Client: The target is a pyridoxamine 5'-phosphate oxidase family protein from an Anaerolineae bacterium.

Target sequence: MTSAPHEPRRTRPDIPKEYGIPDDETDMVERGWVVEQLTSARHYWLITSYPDGRPHTVPSWGSWIDNRLYFSGGDMTRHAKNLLVNPTMIAHLESGDRVVIVYGRAERANDLPPDLLARIEADYAVKYGAGEGAQFALIPEKVLAWTTYPNTPTRFLFD

Starting minibinder: SSSSKKERAQQMQMLEKRRKKLKEIIERIEKLIEELDDDDEEDKERKEELEEALKKLKEALHETEQEMMDVAAMDRQ

Consultant: All the structures and outcomes here are computed, not measured by experiment.

Client: Which way does binding move with Glu49Leu, in the binder's second helix?

Consultant: Predicted binding improves, and this becomes the running best. Glu49 forms a salt bridge with the target's Arg119 but also lies near its negative Asp66. Leucine gives up the bridge and still rests against Arg119, so relief from charge repulsion probably outweighs the loss.

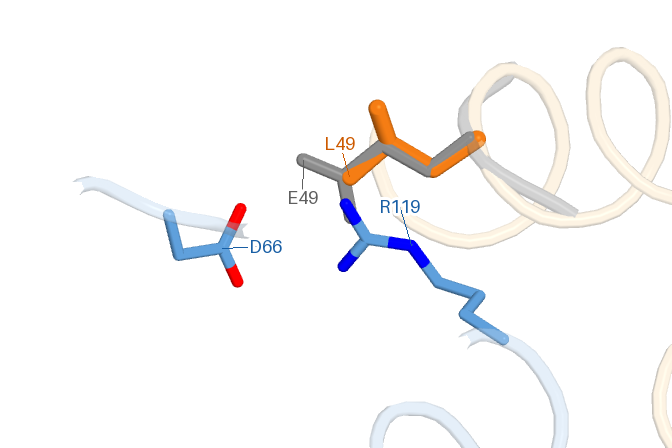
Glu49Leu beside Asp66 and Arg119, with the old side chain gray, the new one orange and target residues blue. Only one of the repeated predictions is pictured each time, with dashes for its possible hydrogen bonds; the discussion ignores those that don't recur across predictions.

Client: Does adding Lys17Ala, Arg18Asn, Leu22Phe and Ala60Leu gain or lose affinity?

Consultant: Neither; predicted affinity is about the same, so the running best stays. Arg18's hydrogen bonds to the target backbone at Ala125 and Val126 give way to one from Asn18 to Ala130. Phe22 reaches the target's Gly129 and Leu60 meets its Val126, but binder Ile29 leaves Ala118. Gains and losses may cancel.

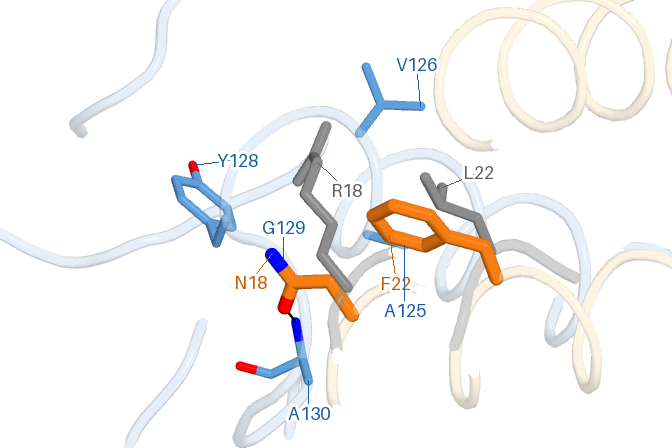
Arg18Asn and Leu22Phe near target residues Ala125, Val126, Gly129 and Ala130.

Client: Does Arg18Lys alone make a better binder?

Consultant: Yes, in the prediction, and it is carried forward. This first-helix lysine keeps the hydrogen bond to the target's Val126 backbone, drops the one to Ala125 and lies against Gly129. Binder Ala60 also settles onto Val126. The slimmer side chain may fit better where the target's helix runs into a loop.

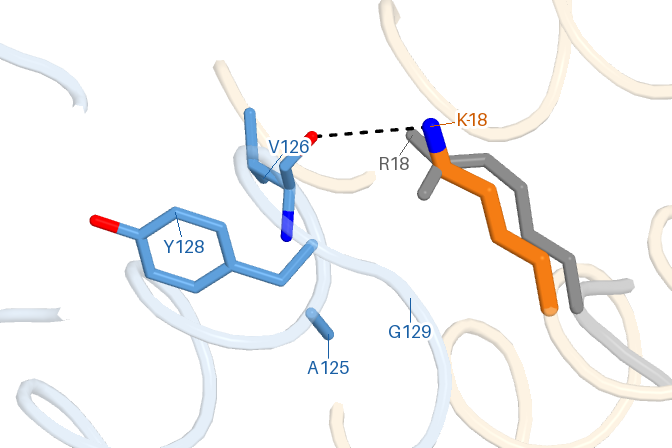
Arg18Lys with target residues Ala125, Val126 and Gly129.

Client: Do Lys18Phe, Leu50Met, Ala53Gly and Leu57Met tighten or loosen the complex?

Consultant: They loosen the modelled complex greatly, leaving no reliable pose. Phenylalanine cannot make lysine's hydrogen bond, glycine can destabilize a helix, and both leucines that lie along the target are replaced. No single edit can be blamed.

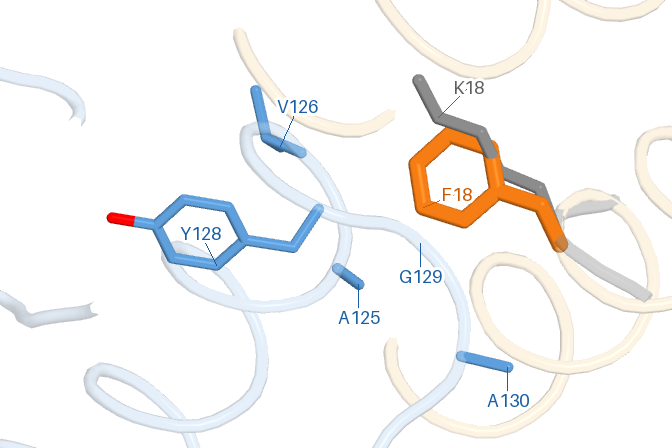
Lys18Phe overlaid on the earlier pose, near target residues Val126 and Gly129.

Client: What happens to binding with Ile25Glu, Leu32Gly, Leu50Met and Ala60Phe?

Consultant: Predicted binding deteriorates sharply, and the binder's placement is uncertain. Ile25 normally sits against the target's Glu121 and Ala122, so glutamate there could be repelled. Glycine also removes the side chain that covers the target's Pro114. Either may contribute.

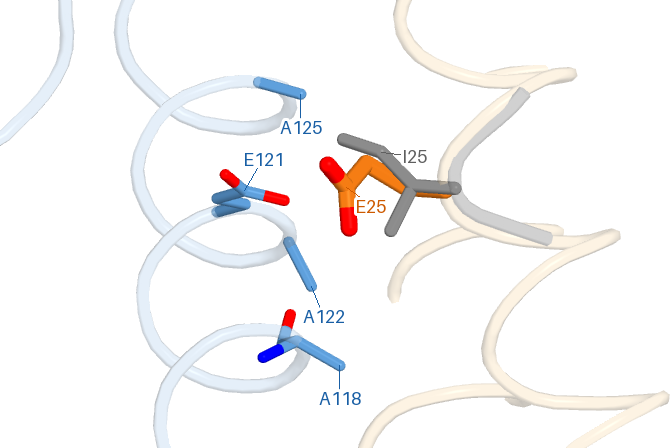
Ile25Glu overlaid on the earlier pose, near target residues Glu121 and Ala122.

Client: How does affinity fare with Lys18Met, Ile25Val, Ile29Phe and Ala53Phe?

Consultant: The variant loses much of its predicted affinity and has no trustworthy pose. Methionine lacks lysine's hydrogen-bonding tip, and valine shortens position 25. The phenylalanines may crowd the target's helix, where Ile29 meets Ala118 and Ala53 just grazes Arg119 and Ala122.

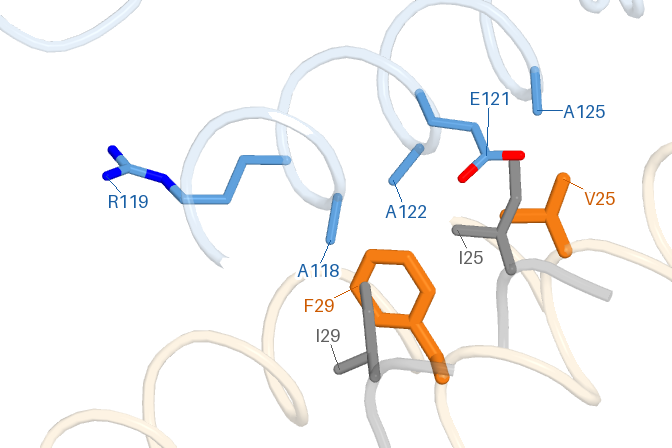
Ile25Val and Ile29Phe near target residues Ala118, Glu121 and Ala122.

Client: Is the binder any better with Leu32His?

Consultant: No, it is predicted to be far worse. Leu32, on the first helix, covers the target's Pro114, whereas histidine lies against Asp115 instead. Proline's nonpolar ring seems to need a nonpolar partner.

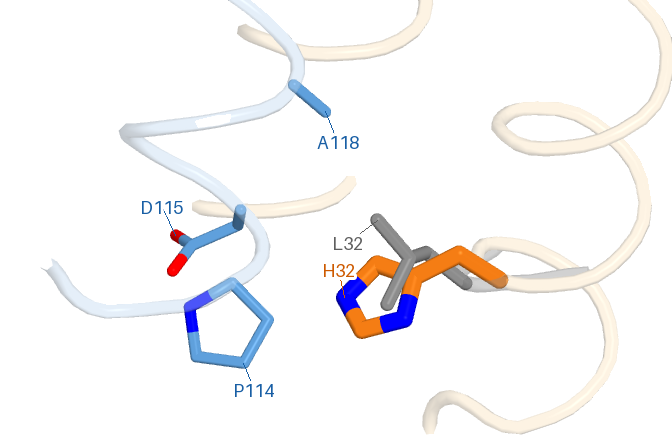
Leu32His beside target residues Pro114 and Asp115.

Client: Is the complex tighter or looser with Ile29Tyr, Arg46His, Leu50Lys and Leu57Ile?

Consultant: Much looser in the model, with no dependable arrangement. Histidine is a poor substitute in Arg46's salt bridge to the target's Asp115, and Lys50 would bring positive charge near its Arg119. Tyrosine and isoleucine also reshape the nonpolar face, so the cause is unresolved.

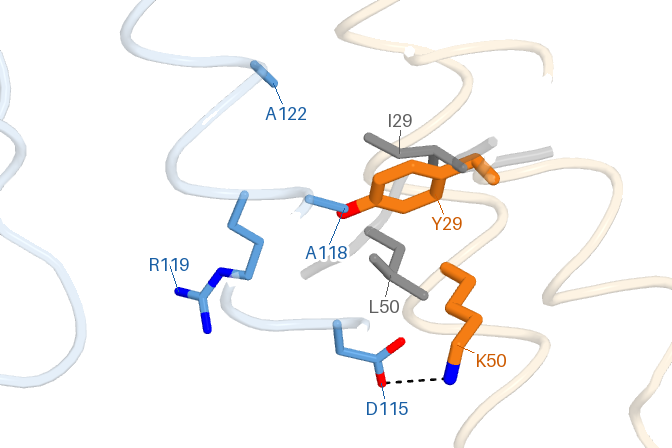
Ile29Tyr and Leu50Lys near target residues Asp115, Ala118 and Arg119.

Client: Does Leu49Ala shift binding in either direction?

Consultant: Predicted binding is essentially unchanged, and leucine stays. Alanine still touches the target's Arg119. That suggests the earlier gain comes from removing glutamate more than from adding leucine's bulk.

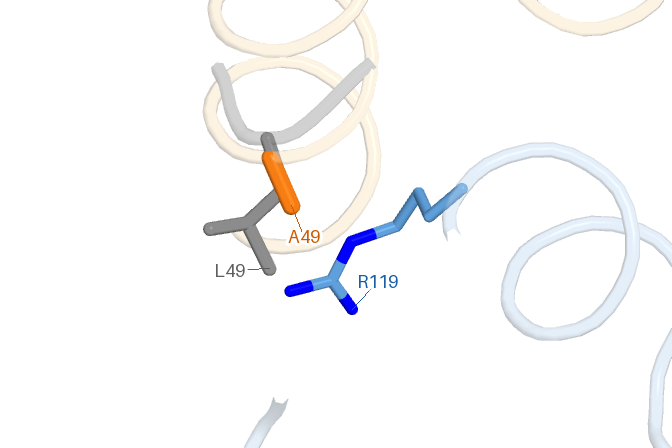
Leu49Ala beside the target's Arg119.

Client: Is affinity gained or lost with Ala60Arg?

Consultant: Predicted affinity is lost. Arginine, on the second helix, keeps alanine's contact with the target's Val126 and adds a hydrogen bond to its backbone. The contacts don't explain the decline.

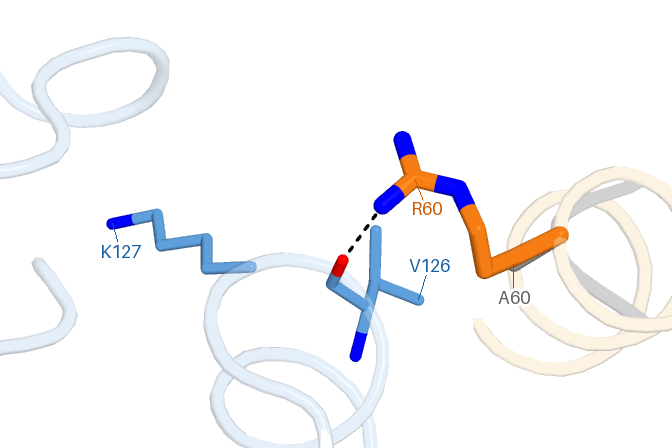
Ala60Arg near target residues Val126 and Lys127.

Client: Does Leu57Met give a better binder?

Consultant: No, a worse one by prediction. Leu57 spans the target's Ala122 and Val126, while methionine reaches only Ala122, and binder Ile29 loses Ala118 as well. Leucine's branched shape apparently fits this nonpolar patch better.

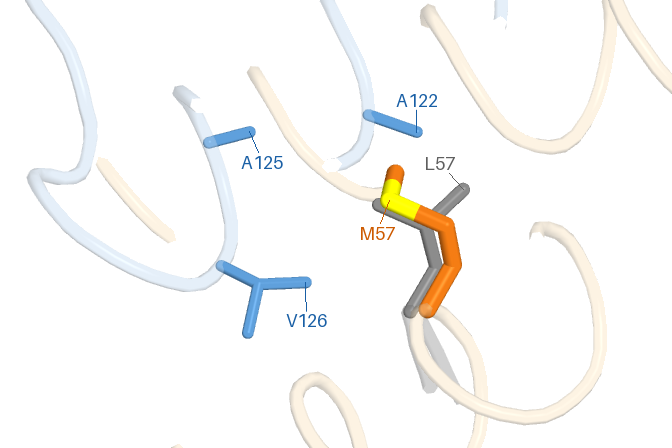
Leu57Met with target residues Ala122 and Val126.

Client: What do Lys18His, Leu32Val, Arg46Gln and Leu49Tyr do to the fit?

Consultant: They loosen the modelled complex, and the binder shifts. Tyr49 gains a hydrogen bond to the target's Asp123 and touches its Val126. However, position 18 loses its backbone hydrogen bond, position 46 loses its salt bridge, and Val32 meets the target's Asp115 instead of Pro114. The new contacts seem not to compensate.

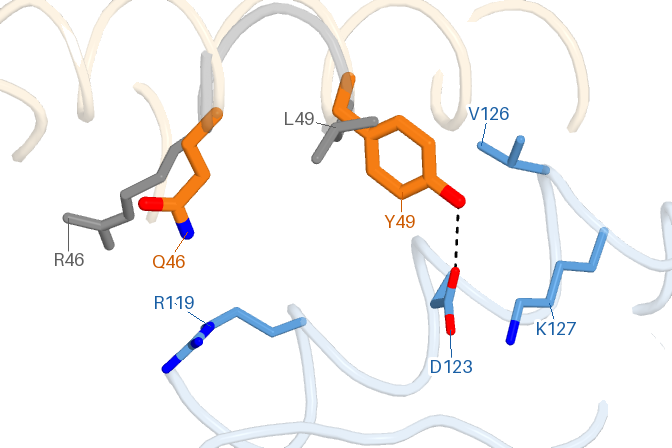
Leu49Tyr and Arg46Gln near target residues Arg119, Asp123 and Val126, with the old binder overlaid on the new pose.

Client: Which direction does binding take with Ala53Val?

Consultant: Downward, according to the prediction. Like alanine, valine only brushes the target's Arg119 and Ala122, and neighboring binder Leu50 loses its contact with Arg119. Valine may disturb that packing while adding little of its own.

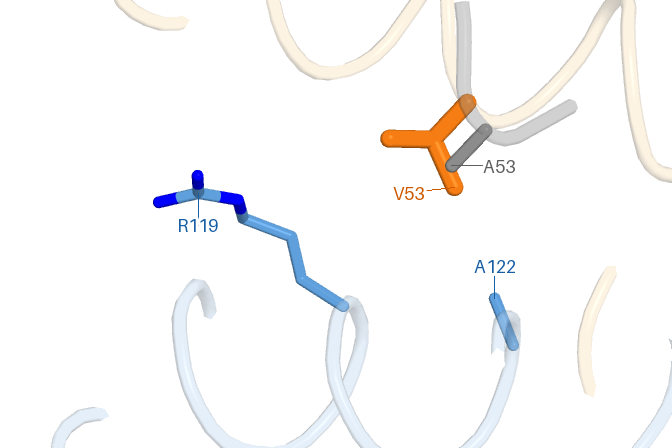
Ala53Val near target residues Arg119 and Ala122.

Client: Do Gln10Ile, Lys21Arg, Arg46Lys and Ala53Thr raise or lower affinity?

Consultant: The variant gains predicted affinity and becomes the running best, with all four edits. Lys21 hardly reaches the target, but Arg21 forms a salt bridge with its Glu121 and lies against Ala130. Thr53 rests on the target's Arg119, Lys46 touches Asp115 without the former salt bridge, and position 10 makes no lasting contact. The new bridge is a plausible contributor, though this variant cannot separate the edits.

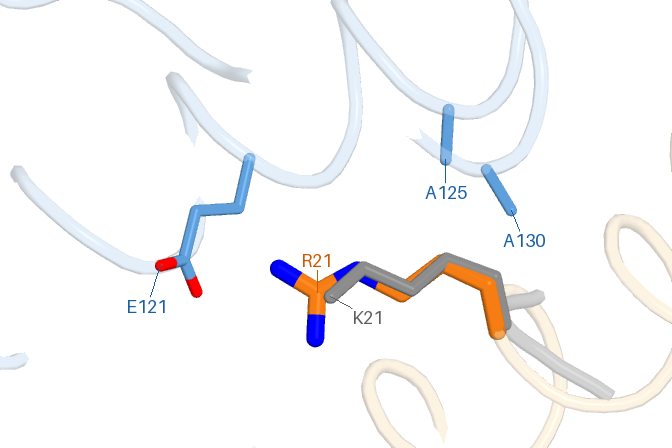
Lys21Arg with target residues Glu121, Ala125 and Ala130.

Client: Do Leu22Ser, Ile29Met, Leu32Phe and Lys46Asp make a better binder?

Consultant: No, the prediction is far worse, without a credible pose. Serine removes much of the nonpolar surface facing the target's Ala125, and aspartate would confront its Asp115 with like charge. The side chains over the target's Ala118 and Pro114 change too, so the blame cannot be assigned.

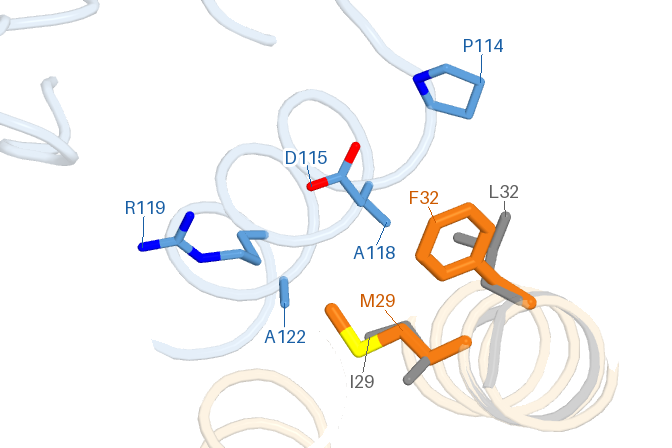
Leu32Phe and Ile29Met overlaid on the earlier pose, near target residues Pro114 and Ala118.

Client: Do Arg28His, Leu32Gln, Leu49Asn and Leu50Pro tighten or loosen the complex?

Consultant: The modelled complex loosens drastically, and no pose is convincing. Histidine is unlikely to keep Arg28's salt bridge with the target's Glu121, glutamine puts a polar group by its Pro114, and proline could break the binder's second helix. Any of these might matter.

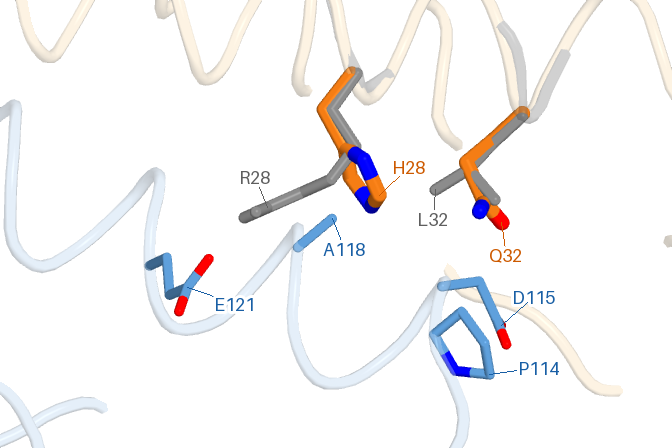
Leu32Gln and Arg28His overlaid on the earlier pose, near target residues Pro114 and Glu121.

Client: How does binding respond to Arg21Glu?

Consultant: Predicted binding deteriorates severely. Glutamate still touches the target's Ala130, but the salt bridge to Glu121 is gone. As a lone edit, this points to the charge at position 21 mattering, with attraction probably turning into repulsion.

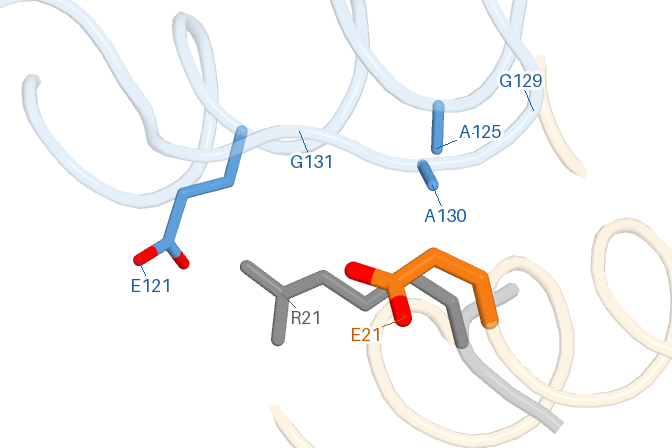
Arg21Glu with target residues Glu121 and Ala130.

Client: Does Leu57Arg gain or lose affinity?

Consultant: It loses a great deal of predicted affinity, and the binder cannot be placed reliably. Leu57 sits on the target's Ala122, where a long, charged side chain is probably hard to bury. As with methionine, the replacement seems to fit less well than leucine.

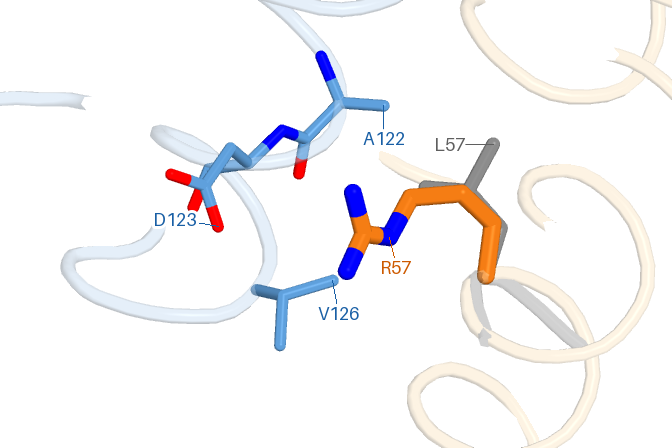
Leu57Arg overlaid on the earlier pose, near target residues Ala122, Asp123 and Val126.

Client: Which design is best overall?

Consultant: The one carrying Gln10Ile, Arg18Lys, Lys21Arg, Arg46Lys, Glu49Leu and Ala53Thr. It is predicted to bind far better than the start, and its interface is modelled with confidence.

Final sequence: SSSSKKERAIQMQMLEKKRKRLKEIIERIEKLIEELDDDDEEDKEKKELLEETLKKLKEALHETEQEMMDVAAMDRQ

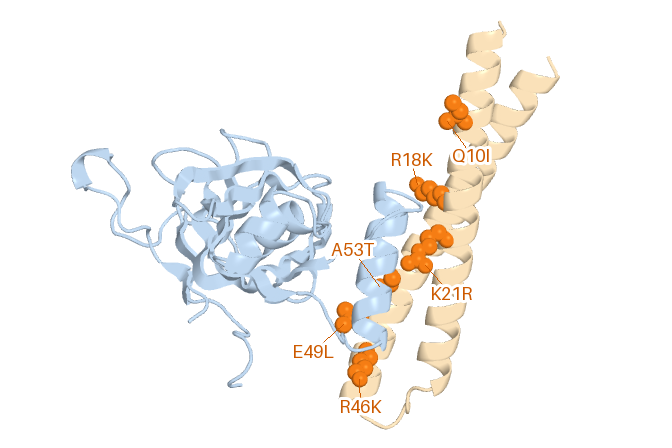
The final complex, with the target pale blue, the binder pale orange and side chains that differ from the start as orange spheres.

Client: What does this target want from a binder?

Consultant: The predictions favor aliphatic side chains along the target's helix from Pro114 to Val126. Binder Leu32 covers Pro114, Ile29 meets Ala118, Ile25 meets Glu121 and Ala122, Leu22 meets Ala125, Leu50 meets Asp115 and Arg119, and Leu57 meets Ala122. Single edits support the leucines at 32 and 57; the others change only in groups.

Around that strip, the predictions favor positive side chains: Arg21 and Arg28 by the target's Glu121, Lys46 by its Asp115, and Lys18 bonding to its Val126 backbone. The clearest evidence is at 18 and 21. Binder position 49 does well with leucine or alanine, 60 with alanine, and 53 accommodates threonine in the best design.

They disfavor glutamate at binder positions 21 and 49, histidine at 32, valine at 53, methionine or arginine at 57, and arginine at 60.